Tuning a minibinder against the bacterial toxin YoeB

The target is the bacterial toxin YoeB: MNPNNTLSLKFDDNAWEDYLFWQKTDKQTLKRINELIKNARRTPFEGIGKPEPLKGELAGFWSRRIDREHRLVYTVEDDTLVLAACRYHYQ

The starting design is a 67-residue minibinder: VNDLKIDYGKLTEAELERLEGKYVRAIAEYNRRKAAGEPLSATDRKDARQYAVVYFYVEVALARARQ

The predicted pose of the binder on its target:
Amino acid sequence: MNPNNTLSLKFDDNAWEDYLFWQKTDKQTLKRINELIKNARRTPFEGIGKPEPLKGELAGFWSRRIDREHRLVYTVEDDTLVLAACRYHYQ
Amino acid sequence: VNDLKIDYGKLTEAELERLEGKYVRAIAEYNRRKAAGEPLSATDRKDARQYAVVYFYVEVALARARQ
Repeated sequence: MNPNNTLSLKFDDNAWEDYLFWQKTDKQTLKRINELIKNARRTPFEGIGKPEPLKGELAGFWSRRIDREHRLVYTVEDDTLVLAACRYHYQ
Repeated sequence: VNDLKIDYGKLTEAELERLEGKYVRAIAEYNRRKAAGEPLSATDRKDARQYAVVYFYVEVALARARQ
């Protein structure tokens, strides 16, 4: 039995650049992103931010709402939550 | 994946469409290999994620250019 069911966390390069952008420019948005990440690490497919699976070329990724204009985009690979983006959203 | 570092906002719509096609084909080839049961390395999976990331930002840039 694994008493730690929280996924490891990895930033792809562009997600890290997005994260640094927020750290420099809007700490309230960063706080929201941190809350989404914390929730997604424990329950990647349910929880806050209206998680939904993406389709088409982005199939296999999930999206959670940061605000009207921005989404947290991620996937789960092995035991790791891999963040793909946290700025802008795909239409 | 070398296209991860480019400034997509400085590309023309034609350049963005060329990148879009390139990465749609790369994603499609990865998905074909996966569906066929071909062996896929950790590097192959990392590359496929990066194809999707480039595709994502290209689509954002195209949507903005077409407003």

All structures and binding outcomes here come from computer prediction rather than measurement.

The first mutant makes the change R49->A in the binder's second helix. R49 forms salt bridges with target D12 and E77, rests against V82 and sits near the like-charged K10. The mutant is predicted to bind far worse, and no reliable bound arrangement emerges. Alanine probably lacks both the reach and the charge to hold this acidic patch. The starting sequence remains the working design.

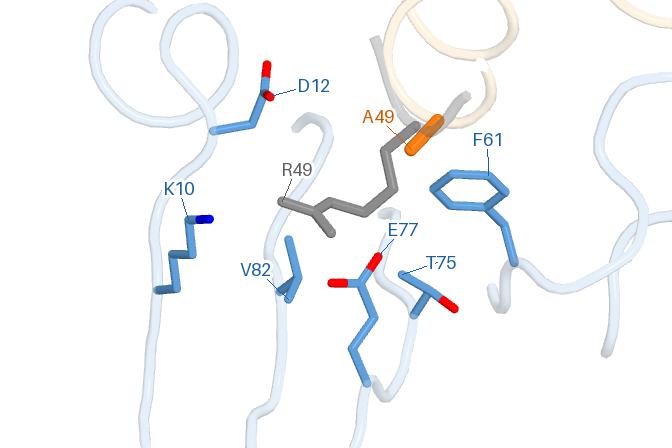
R49->A, with the old side chain in gray, the new one in orange, and target residues including K10, D12, E77 and V82 in blue. Dashes in these pictures mark polar contacts in a single prediction; the text counts only contacts that most of the models share.

Next come R45->N and A52->D, on the same helix. R45 pairs with target E77, while A52 lies against target F61. The modelled interaction gets much weaker, with no trustworthy placement of the binder. Losing a salt bridge or pressing a charge against an aromatic ring could each be responsible.

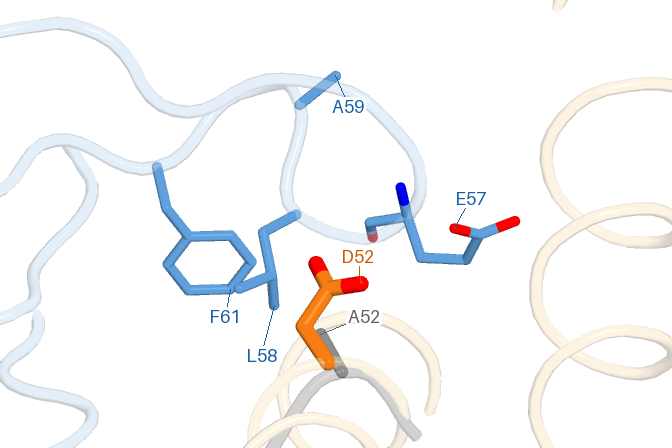
A52->D laid onto the earlier pose, near target E57, L58 and F61.

Another mutant combines R49->K, at the arginine bridging target D12 and E77, with Y57->M, at a second-helix tyrosine touching target Y88. It is predicted to bind far worse, and its position on the target is uncertain. Lysine keeps the charge but may miss arginine's broad, forked tip, though the lost tyrosine could matter too.

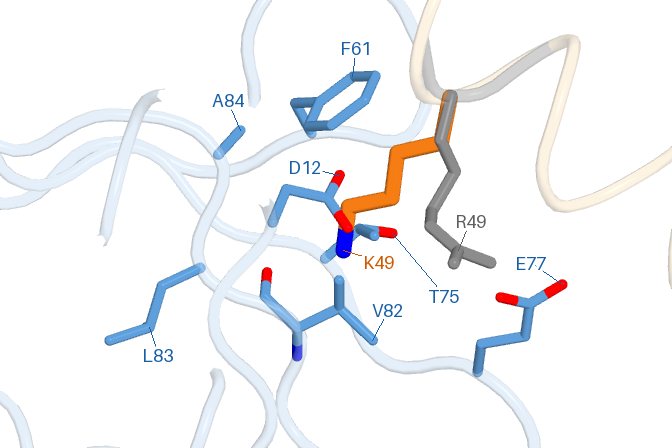
R49->K laid onto the earlier pose, near target D12, F61 and E77.

I27->M alters a first-helix contact with target E57, and the accompanying R45->D reverses the charge facing target E77. Predicted binding falls sharply. There is no dependable complex to inspect, but repulsion between the new aspartate and E77 is a plausible contributor.

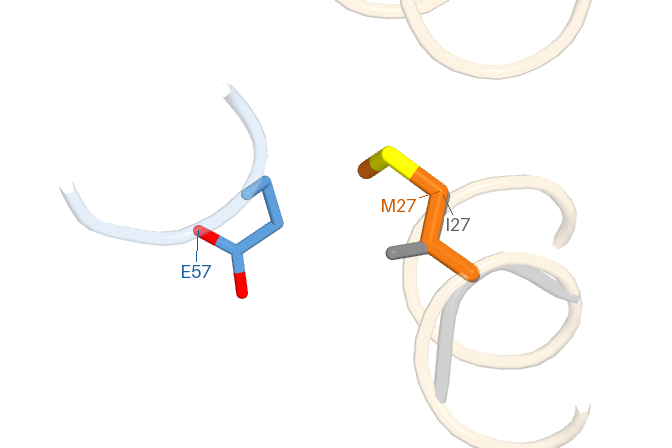
I27->M laid onto the earlier pose, beside target E57.

Further along the second helix, F56->L is paired with V60->F. F56 touches target L58 and V73, and V60 touches target Y88. The modelled interaction stays about the same. L56 keeps both partners, while F60 meets target Y90 instead, so this region seems to accept a different mix of hydrophobic shapes. Neither change is kept.

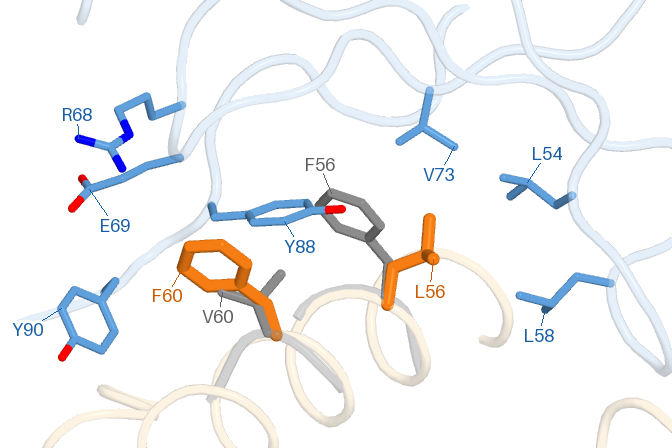
F56->L and V60->F near target L58, V73, Y88 and Y90, with the old binder laid onto the new pose.

The next mutant carries A36->S and Y57->H. A36, in the first helix, has no lasting contact with the target, whereas Y57 leans on target Y88. This one is predicted to bind better. S36 stays out of the interface and H57 still meets Y88. Elsewhere, binder D7 and Y8 now touch target Y90 and Y88 respectively, and binder N31 hydrogen bonds to target E57. These additions may explain the gain, though neither change can be credited alone. Both enter the working design.

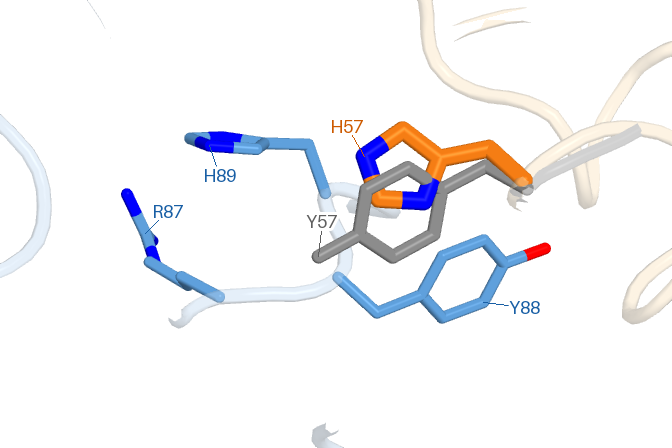
Y57->H near target R87, Y88 and H89, with the old binder laid onto the new pose.

On that background come V24->L and R49->L. First-helix V24 only grazes target E57, while R49 bridges target D12 and E77 and touches F61 and V82. The modelled interaction becomes far weaker. L24 settles against E57, and L49 meets target F61, T75 and E77, but the binder shifts and its D7 leaves the target's tail. The missing salt bridges are the likeliest cause.

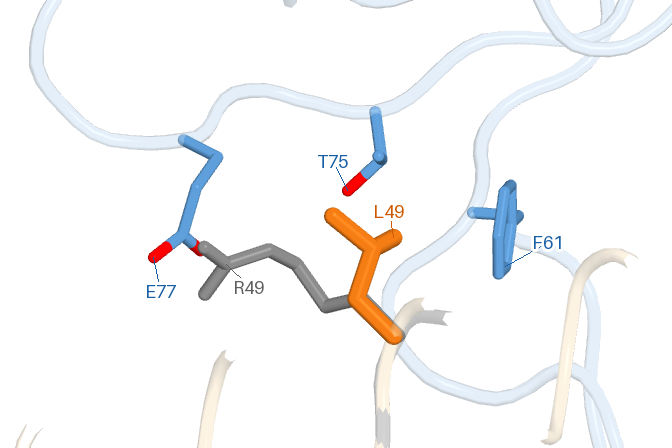
R49->L near target F61, T75 and E77, with the old binder laid onto the new pose.

R45->K, on its own, swaps one positive side chain for another opposite target E77. The mutant is predicted to bind worse. Lysine hardly reaches E77, and the binder moves, gaining some contacts but losing those from its D7 to target Y90 and Q91. Arginine's length and shape apparently matter along with its charge.

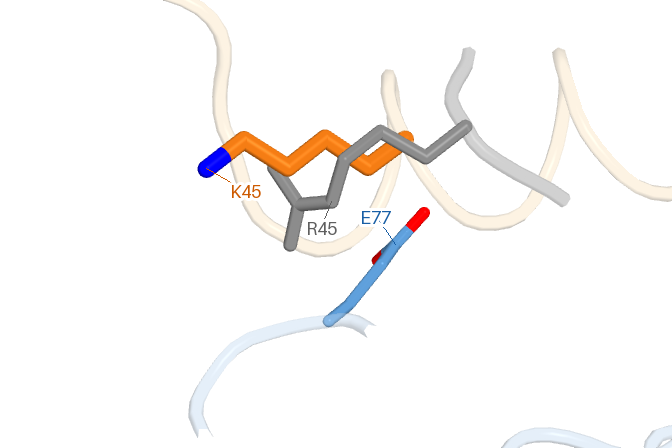
R45->K beside target E77.

I6->E and R64->E put acids near both ends of the binder. I6, in a loop, brushes target H89, and R64, in the second helix, rests on target Y88. Predicted binding is much worse, and no convincing complex forms. Glutamate may be a poor partner for these rings, but the two effects cannot be separated.

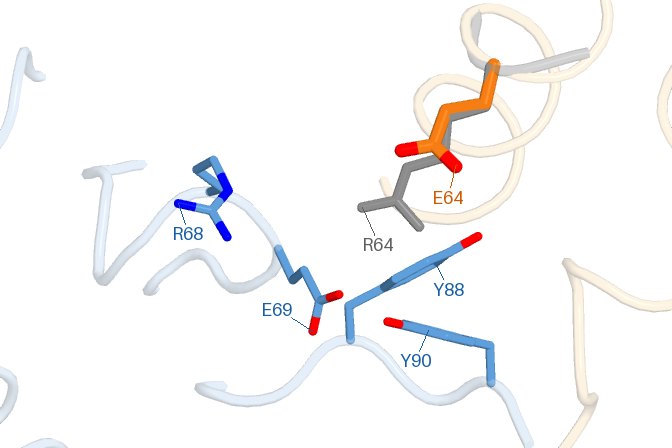
R64->E laid onto the earlier pose, near target R68, E69, Y88 and Y90.

F56->W enlarges a ring that, in the working design, touches target L54, S63, R71 and V73. The modelled interaction gets far stronger. Tryptophan contacts target L58, R71, V73, A85, Y88, H89 and Y90, and hydrogen bonds to the backbone of R87. Its broader ring probably fills this site more fully, and it offers an NH that phenylalanine lacks. The binder shifts, giving up contacts at its L4 and D7, while R45 gains a salt bridge to target D78 and Y55 a hydrogen bond to target E57. W56 joins the working design.

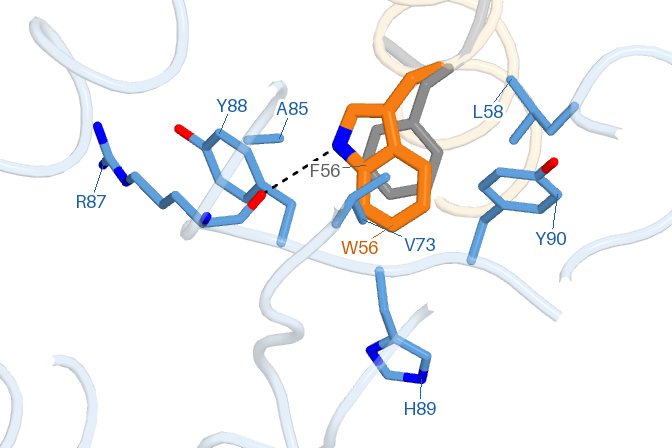
F56->W among target L58, V73, A85 and R87 through Y90, with the old binder laid onto the new pose.

Next are R45->L and V60->I. R45 now pairs with target E77 and D78, and V60 sits against target Y88, H89 and Y90. This mutant is predicted to bind far worse. I60 keeps the same neighbours, but L45 finds no stable partner, which points to the lost salt bridges as the main cost.

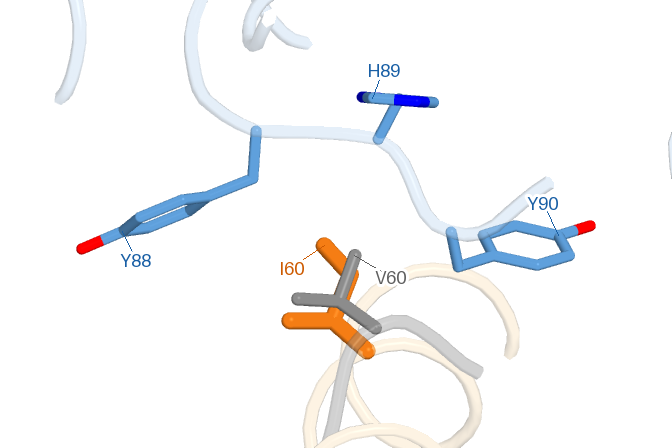
V60->I beside target Y88, H89 and Y90.

A52->L adds bulk where alanine meets target F61. The modelled interaction weakens. Leucine touches target L58 as well as F61, yet binder W56 loses contact with target Y88. A larger residue here may disturb the seating of the tryptophan one helical turn away.

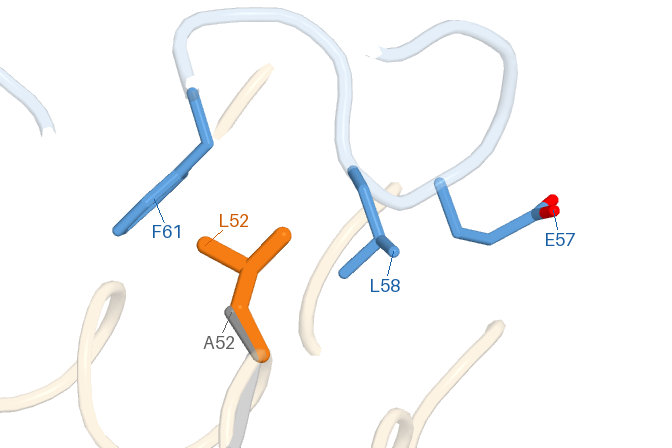
A52->L near target E57, L58 and F61.

R49->M puts a long, neutral side chain in place of the arginine bridging target D12 and E77. Binding is predicted to be worse. Methionine lies against target D12, F61, V82 and A84 but cannot form salt bridges, and binder R45 loses its own bridge to E77. Packing seems to replace only part of what arginine supplies.

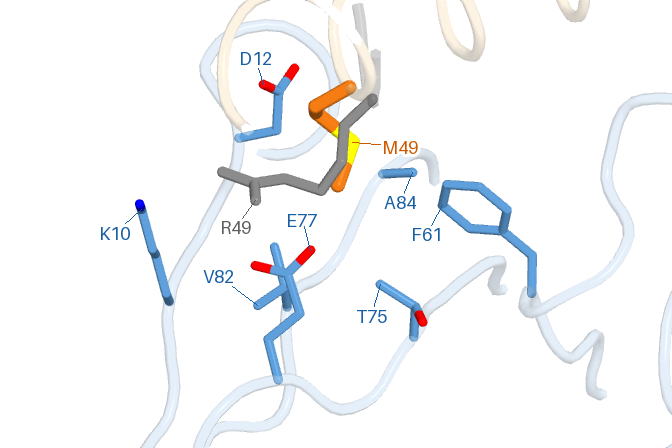
R49->M among target D12, F61, E77, V82 and A84.

R49->D reverses the charge facing those same acids, while Y55->F removes the hydroxyl from a second-helix tyrosine that hydrogen bonds to target E57 and touches L58. The modelled interaction is much weaker. The binder adopts a different pose, with D49 pairing with target K10, and F55 lying against target W16, Y19, L20 and Q23. Repulsion from the acidic patch may drive the move, perhaps helped by the lost hydrogen bond.

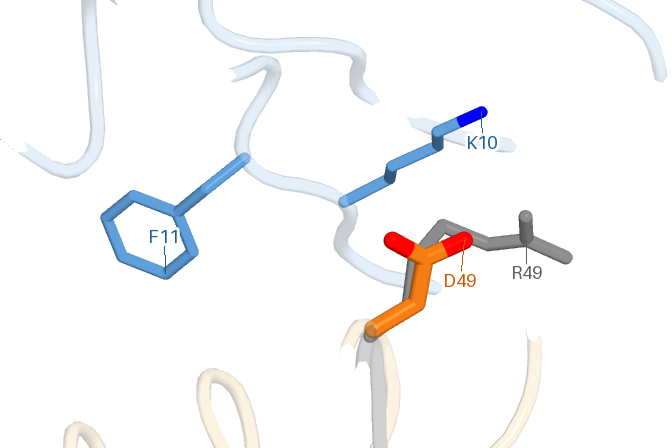
R49->D near target K10 and F11, with the old binder laid onto the new pose.

E59->D shortens a second-helix side chain that rests on target Y90. The mutant is predicted to bind far worse. Aspartate makes no consistent target contact, and binder I27 and V53 lose target E57 and N14 respectively, although binder L4 regains N14. Reach probably matters, but these contacts do not fully explain so large a drop.

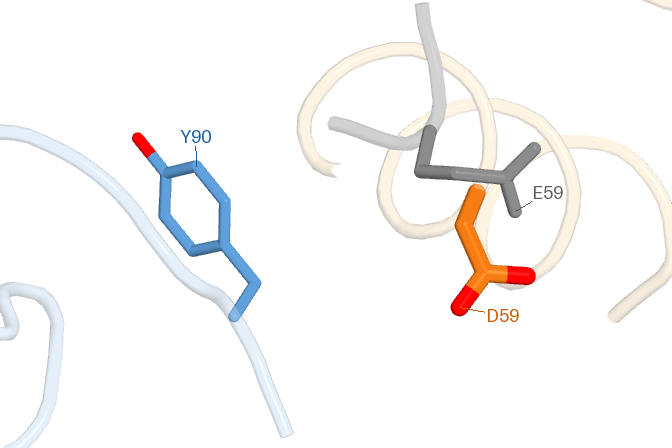
E59->D beside target Y90.

R49->W replaces the arginine at target D12 and E77, and W56->Y replaces the ring bonded to the backbone of target R87. The modelled interaction gets weaker. W49 touches target K10, D12, F61 and V82 without salt bridges. Y56 keeps target L58, V73, A85 and Y90 but loses R71, Y88, H89 and the backbone bond. Either set of losses could account for the result.

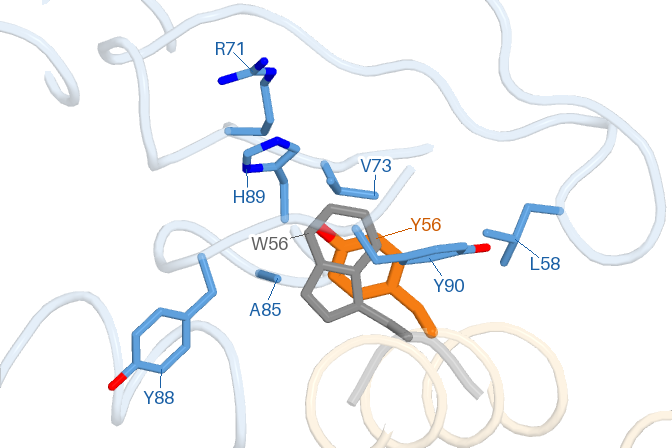
W56->Y among target L58, R71, V73, A85 and Y88 through Y90.

The best design overall carries A36->S, Y57->H and F56->W, and is predicted to bind far better than the start, with a confidently modelled interface.

Its sequence is: VNDLKIDYGKLTEAELERLEGKYVRAIAEYNRRKASGEPLSATDRKDARQYAVVYWHVEVALARARQ

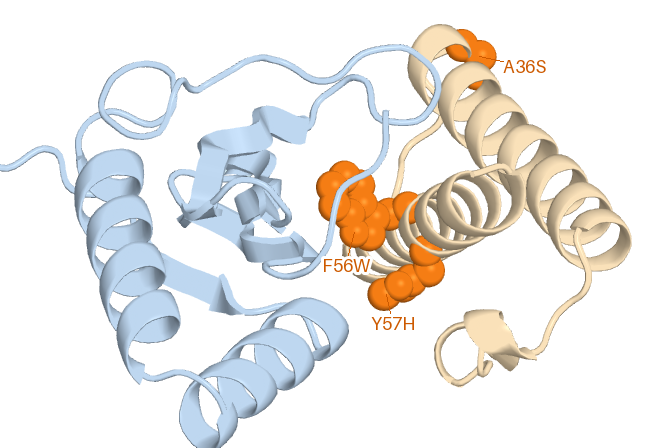
The whole final complex, with the target in pale blue, the binder in pale orange, and binder S36, W56 and H57 as orange spheres.

Against YoeB, the predictions favor a helix with two anchors. One is tryptophan at binder position 56, spanning target L58, V73 and the Y88 to Y90 loop while hydrogen bonding to the backbone of R87. The other is a pair of arginines at binder positions 45 and 49, facing target D12, E77 and D78. Every mutant replacing either arginine is predicted to bind worse, even with lysine.

Around these anchors, the predictions favor a binder with small alanine at 52 and glutamate, with its longer reach, at 59. Binder Y55 and H57 supply hydrogen bonds to target E57 and N14, and hydrophobic V60 rests on the target's aromatic loop, though none of these positions is tested alone. The things to avoid are neutral or acidic residues opposite the acidic patch, extra bulk at 52, a shorter acid at 59 and a smaller ring at 56.